Biochemist: How does a nanobody hold on to a patch where small hydrophobic side chains lie among charged ones? Our target is a nuclear transport factor 2 family protein from Mycobacteriaceae.

The target sequence is MSAEVNRALTLRFFDHWFSGRIDDALALVAEDFTFTVPGDPARFPLAGTYDRTGWTDMLARVGAVMPEGVSADILACVADDEQAVVVAHTFGTSRTGRRYDNDLCYVVRIADGRLASCREYLETIHANDVLAEGV

The starting nanobody is QVQLQESGGGLVQAGGSLRLSCVASGRPISDDLMVWFRQAPGKERKFVAAILDDVPAYAESVKGRFTISRDNAKNTVHLQMNSLKPEDTAVYYCHSFDYPNTKDYWGKGTQVTVSS

The predicted pose of the binder on its target:
Amino acid sequence: MSAEVNRALTLRFFDHWFSGRIDDALALVAEDFTFTVPGDPARFPLAGTYDRTGWTDMLARVGAVMPEGVSADILACVADDEQAVVVAHTFGTSRTGRRYDNDLCYVVRIADGRLASCREYLETIHANDVLAEGV
Amino acid sequence: QVQLQESGGGLVQAGGSLRLSCVASGRPISDDLMVWFRQAPGKERKFVAAILDDVPAYAESVKGRFTISRDNAKNTVHLQMNSLKPEDTAVYYCHSFDYPNTKDYWGKGTQVTVSS
């Protein structure tokens, strides 16, 4: 598809996701969609490659720590004919009152009018402290 | 189900204009990614223009000459084609990505012929 449409589709996915409309976000992805958090799982337990079900399970686990959700400010979105890159700041407050503030880069591949994959690059020390170990 | 019906094709002289319409029936298309493709004889189907919400996109070969628009009240997508060239000759297809139902739909196509 074109860069402009890939950008718009990507921004719609993130709007649905961070507004809590997870079923609407999943409607935009391919059947074999993967969500990848790079890293060493022995050091960062959220690291891994998740299919659609695995991703929704991970979001539910994060939601248990962050009962009011995680908000996102989209700082940039740049796309070409095959992929989009999103730079975001995500933030919220954990159920124990800890502040979460993280800067992220997402790399999204688009094929056949749907998101084929998303890779989430984030600052892992803070994410681990609040989302993975703060339960 | 969505059914897509294109109209507005025909024969036009080079430099002329045509306006294609794609009327959808069965359900609203306001949340769909709507796309115009074209296929010249013996060639692969090629992207022409798309619209998602109010964000249009265009193939480089048609930028500045073609305009895609959507009228959600009439459940219709339009392609205004100006400054037509013989290389624009093709069957033009309307396509819908129906995200809520995880399906996509094609219209039957409308012929555009640009004579030199």

Structural biologist: It has to cover the greasy parts while accommodating the charges. The structures and every gain or loss in binding are computed, with no measurement to confirm them. Numbering runs sequentially along each chain, with no antibody scheme.

Biochemist: The binder's Val55, in CDR2, rests against the target's Ala8. What does Val55→Asp do to binding?

Structural biologist: It is predicted to impair it, and no reliable pose emerges. A carboxylate probably suits neither Ala8's methyl group nor the target's nearby Glu4.

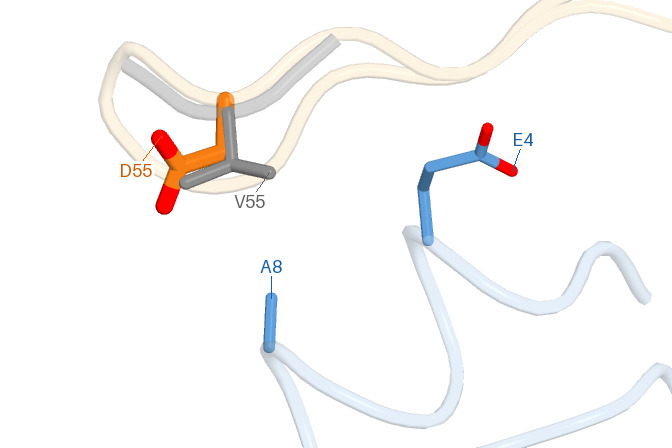
Val55→Asp near the target's Glu4 and Ala8, with the old side chain gray, the new one orange and target residues blue. These views use one predicted model apiece and draw its polar contacts as dashes; only those that persist from model to model count as bonds in the text.

Biochemist: Phe97, in the binder's CDR3, lies against the target's Met1, Asp112 and Gly113. Would Phe97→Arg help or hurt?

Structural biologist: Hurt, by prediction, and the binder's placement becomes uncertain. Arginine might pair with Asp112, but a long, positive side chain may be unwelcome so close to the target's Arg114.

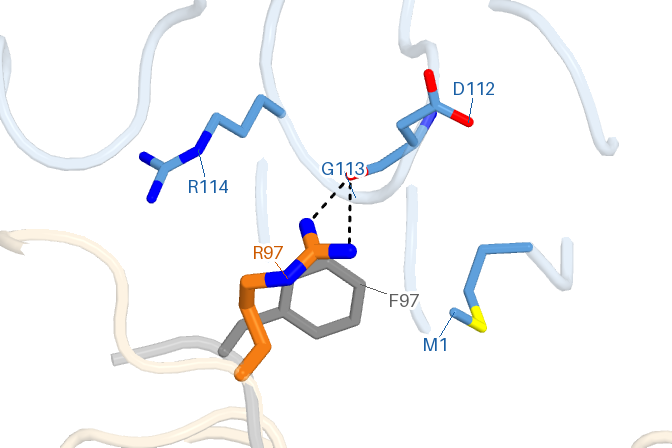
Phe97→Arg with the target's Met1, Asp112, Gly113 and Arg114.

Biochemist: Our Tyr99, also in CDR3, packs against the target's Leu9, Ala27, Leu28 and Arg114 and hydrogen-bonds to the Gly113 backbone. Is Tyr99→Phe a gain-of-binding variant?

Structural biologist: No, it is expected to lose binding, with no dependable pose. Only the hydroxyl is removed, which suggests that its hydrogen bond helps anchor the ring.

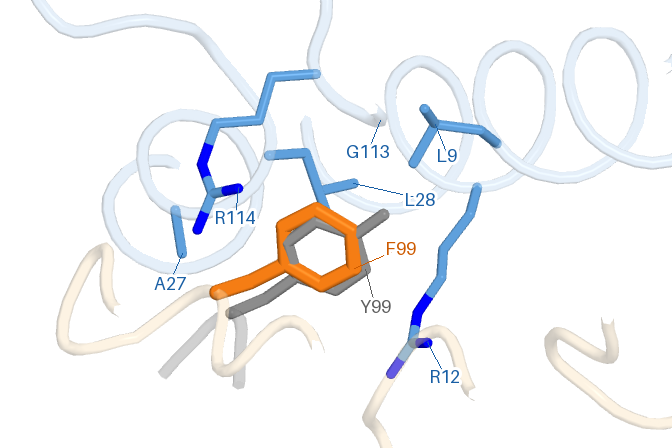
Tyr99→Phe among the target's Leu9, Ala27, Leu28, Gly113 and Arg114.

Biochemist: The binder's Val35, in CDR1, just grazes the target's Met1. How does Val35→Ile alter the interaction?

Structural biologist: The modelled interaction is diminished, and the complex is poorly defined. There may be no room for another carbon, though so faint a contact explains little.

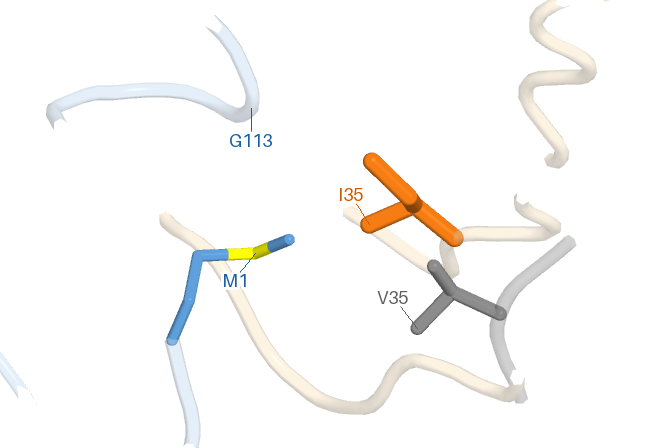
Val35→Ile near the target's Met1 and Gly113.

Biochemist: Our Leu33, in CDR1, covers the target's Val5, and Phe97 still meets Met1, Asp112 and Gly113. If Leu33→Arg and Phe97→Tyr were the only differences, would binding stay the same?

Structural biologist: No, it is predicted to decrease, and no convincing pose appears. A charge against Val5 could be costly, as could the added hydroxyl, but the swaps cannot be separated.

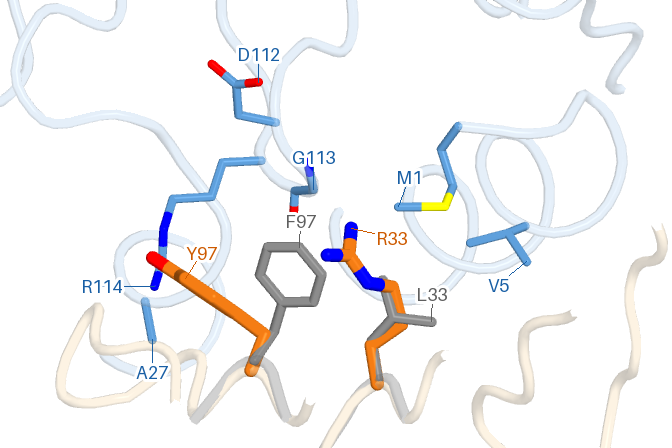
Leu33→Arg and Phe97→Tyr, laid onto the earlier design's pose, near the target's Met1, Val5, Asp112 and Gly113.

Biochemist: The working design is still the starting one, then. Its Thr102, in CDR3, brushes the target's Arg114. Is Thr102→Gly worth it?

Structural biologist: Probably, yes. A gain in binding is predicted. Gly102 also only brushes Arg114, but the binder's Asp104 now forms a salt bridge with that arginine. Glycine may give the loop the room or flexibility to bring the charges together. This becomes the working design.

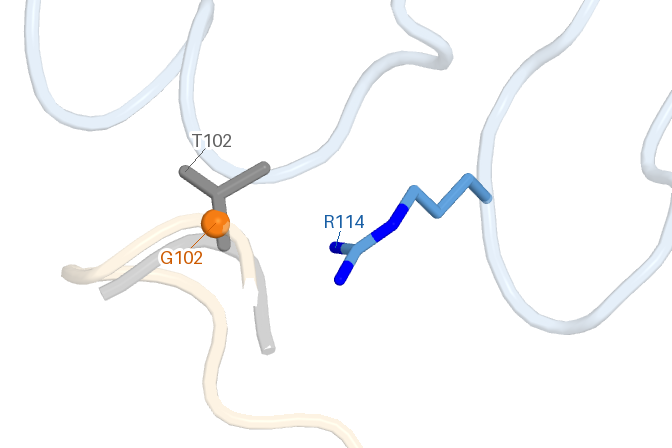
Thr102→Gly beside the target's Arg114.

Biochemist: Our Ala57, in CDR2, sits against the target's Val5, and Lys103, in CDR3, lightly touches Arg114. What do Ala57→Val and Lys103→Asp do together?

Structural biologist: They greatly impair predicted binding and leave no trustworthy pose. Valine might crowd the target's first helix, or a second aspartate beside our Asp104 might disturb the loop. Either could be responsible, and neither is kept.

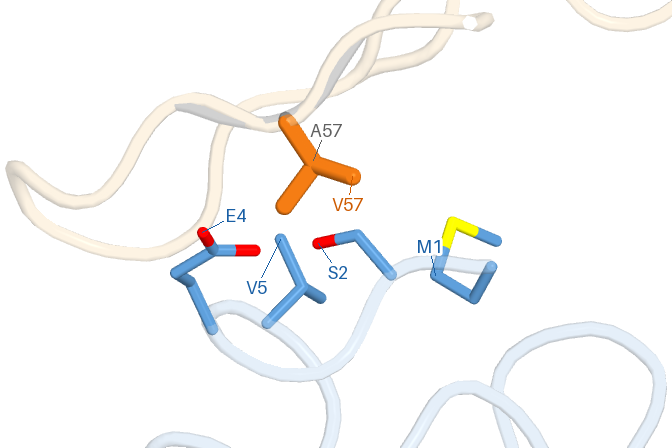
Ala57→Val, laid onto the earlier design's pose, near the target's Met1, Ser2, Glu4 and Val5.

Biochemist: The binder's Pro100, in CDR3, makes glancing contact with the target's Ala27. Would Pro100→Ser help or hurt?

Structural biologist: It is expected to hurt. Ser100 finds no lasting contact. Our Gly102 gains a backbone hydrogen bond to the target's Arg114, but Tyr99 stops packing against that residue. Proline's rigidity may help shape the loop, so it stays.

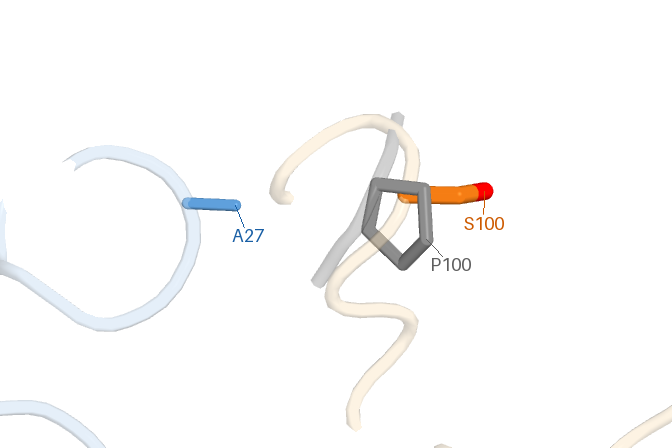
Pro100→Ser beside the target's Ala27.

Biochemist: Our Leu52, in CDR2, nestles against the target's Ala8, Leu9 and Arg12. Should Leu52→Gly count as a gain-of-binding variant?

Structural biologist: No, the computed loss is large, and the binder has no well-defined position. Removing the side chain probably leaves a hydrophobic stretch of helix uncovered.

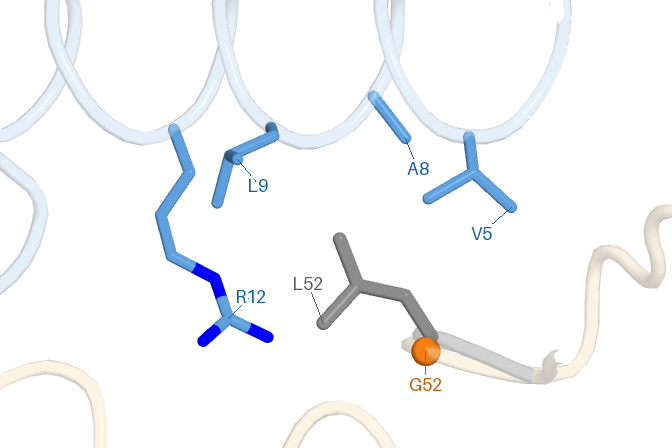
Leu52→Gly, laid onto the earlier design's pose, facing the target's Val5, Ala8, Leu9 and Arg12.

Biochemist: And from that same leucine, how does Leu52→Asn alter the interaction?

Structural biologist: It is greatly diminished in the prediction, again without a credible pose. Asparagine is close to leucine in size but polar, so the position seems to need hydrophobic character as well as volume.

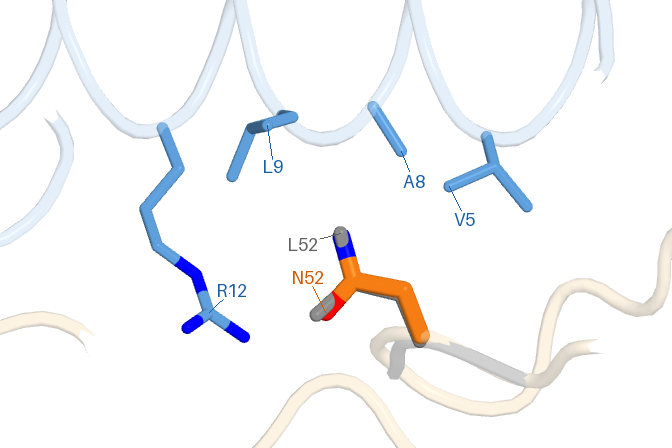
Leu52→Asn, laid onto the earlier design's pose, facing the target's Val5, Ala8, Leu9 and Arg12.

Biochemist: In the binder's CDR2, Asp53 forms a salt bridge with the target's Arg12, and Pro56 skims Glu4. With Asp53→Trp and Pro56→Thr, would binding stay the same?

Structural biologist: No, it is predicted to increase greatly. Trp53 spreads over the target's Ala8, Leu9 and Arg12, while Thr56 still only skims Glu4. Our Leu52 gives up Ala8 and Arg12, and Asp31 loses its backbone hydrogen bond to Arg12. Meanwhile our Val35 and Phe97 gain packing on the target's Met1. The broad indole may more than repay the lost polar contacts, although this variant cannot divide the credit. Both swaps enter the working design.

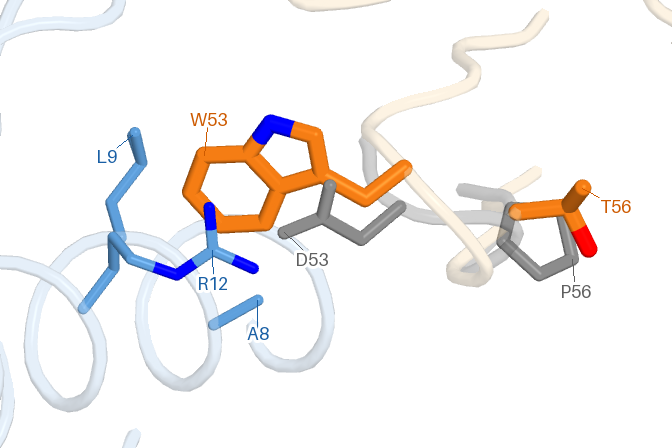
Asp53→Trp and Pro56→Thr, with the target's Ala8, Leu9 and Arg12.

Biochemist: So our Trp53 covers those residues, and Pro100 still grazes the target's Ala27. Are Trp53→Ser and Pro100→Val worth it?

Structural biologist: Probably not, as binding is predicted to fall steeply. Ser53 hydrogen-bonds to the target's Arg12, and Val100 grazes Ala27. Our Asp31 and Leu52 regain their earlier contacts, apparently without making up for the missing ring. Losing the proline may contribute too.

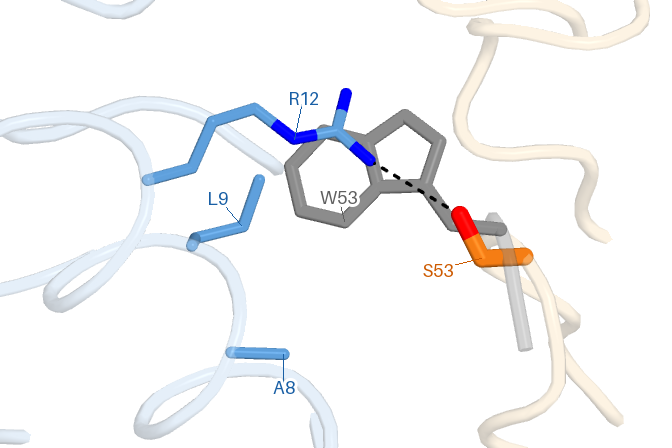
Trp53→Ser with the target's Ala8, Leu9 and Arg12.

Biochemist: Back to the tryptophan on the target's Ala8, Leu9 and Arg12. What does Trp53→Phe do by itself?

Structural biologist: It sharply impairs modelled binding. Phe53 packs only against Arg12, and our Leu52 returns to Ala8. This single swap shows that tryptophan matters in the predictions, probably because its larger ring system spans both the arginine and the hydrophobic helix face. Trp53 stays.

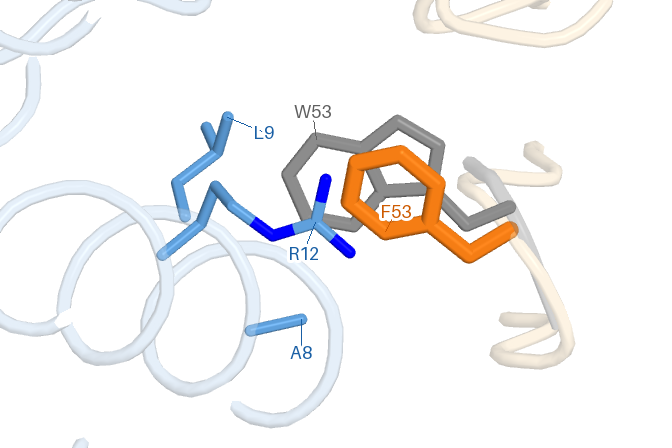
Trp53→Phe with the target's Ala8, Leu9 and Arg12.

Biochemist: Our Phe97 still lies against the target's Met1, Asp112 and Gly113. Would Phe97→Thr help or hurt?

Structural biologist: Help, according to the prediction. Thr97 gives up that packing and only lightly touches the target's Arg114, so the contacts don't explain the gain. A short, neutral side chain may fit more easily than phenylalanine or arginine, although arginine was tried in an earlier design. Thr97 joins the working design.

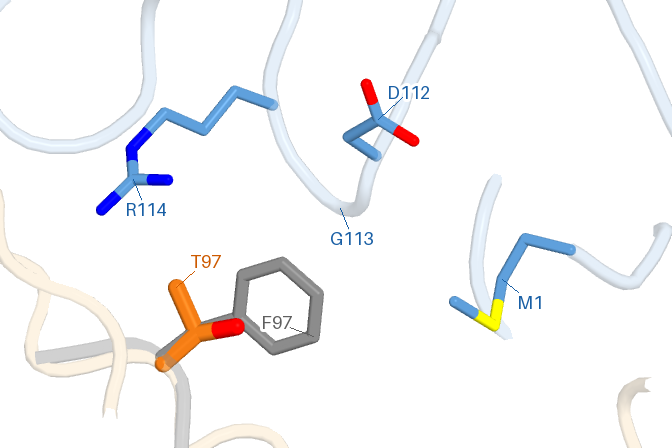
Phe97→Thr with the target's Met1, Asp112, Gly113 and Arg114.

Biochemist: Our Leu33 covers the target's Val5, and Gly102 brushes Arg114. Do Leu33→Thr and Gly102→Val make a gain-of-binding variant?

Structural biologist: No, a large loss is predicted, and the pose is unresolved. Threonine may cover Val5 poorly, and valine restores the branching that glycine removed from the loop. Both are plausible causes, but neither is isolated.

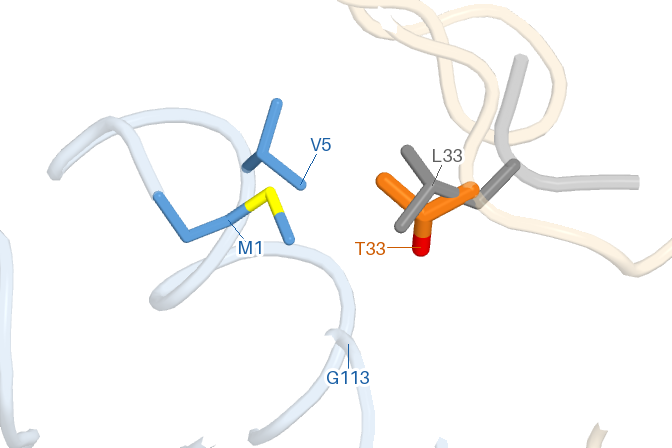
Leu33→Thr near the target's Met1, Val5 and Gly113.

Biochemist: Which design comes out best overall?

Structural biologist: The one carrying Asp53→Trp, Pro56→Thr, Phe97→Thr and Thr102→Gly. It is predicted to bind far better than the starting nanobody, and its interface is modelled with confidence.

Its sequence is QVQLQESGGGLVQAGGSLRLSCVASGRPISDDLMVWFRQAPGKERKFVAAILWDVTAYAESVKGRFTISRDNAKNTVHLQMNSLKPEDTAVYYCHSTDYPNGKDYWGKGTQVTVSS

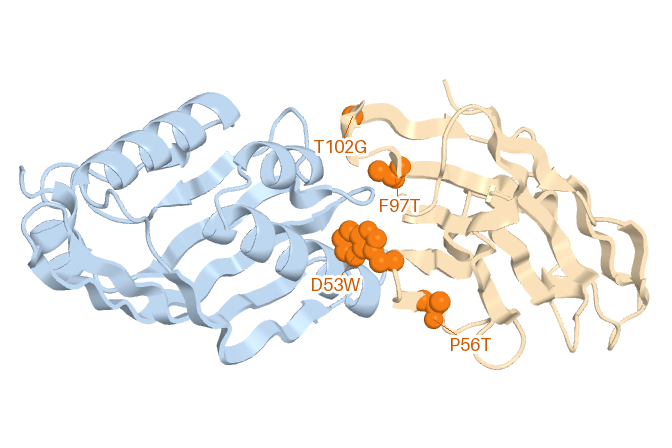
The whole final complex, with the target pale blue, the binder pale orange and the side chains that differ from the start as orange spheres.

Biochemist: What does this target want from a binder?

Structural biologist: The predictions favor hydrophobic cover along its first helix. The binder's Trp53 spans Ala8, Leu9 and Arg12, Leu52 meets Leu9, and Leu33 covers Val5. Our Val55 rests on Glu4 and Ala8, Ala57 on Glu4, and Val35 and the framework's Phe47 on Met1.

In CDR3, they favor a tyrosine at 99, packing against the target's Leu9, Ala27 and Leu28 and hydrogen-bonding to the Gly113 backbone. They also favor proline at 100, a small threonine at 97, and glycine at 102, which seems to let our Asp104 pair with the target's Arg114.

They argue against shrinking Trp53, removing Tyr99's hydroxyl, making Leu52 tiny or polar, enlarging Val35, or putting aspartate at 55 or arginine at 97. Swaps at binder positions 33, 56, 57 and 103 came only in pairs, so their individual effects remain open.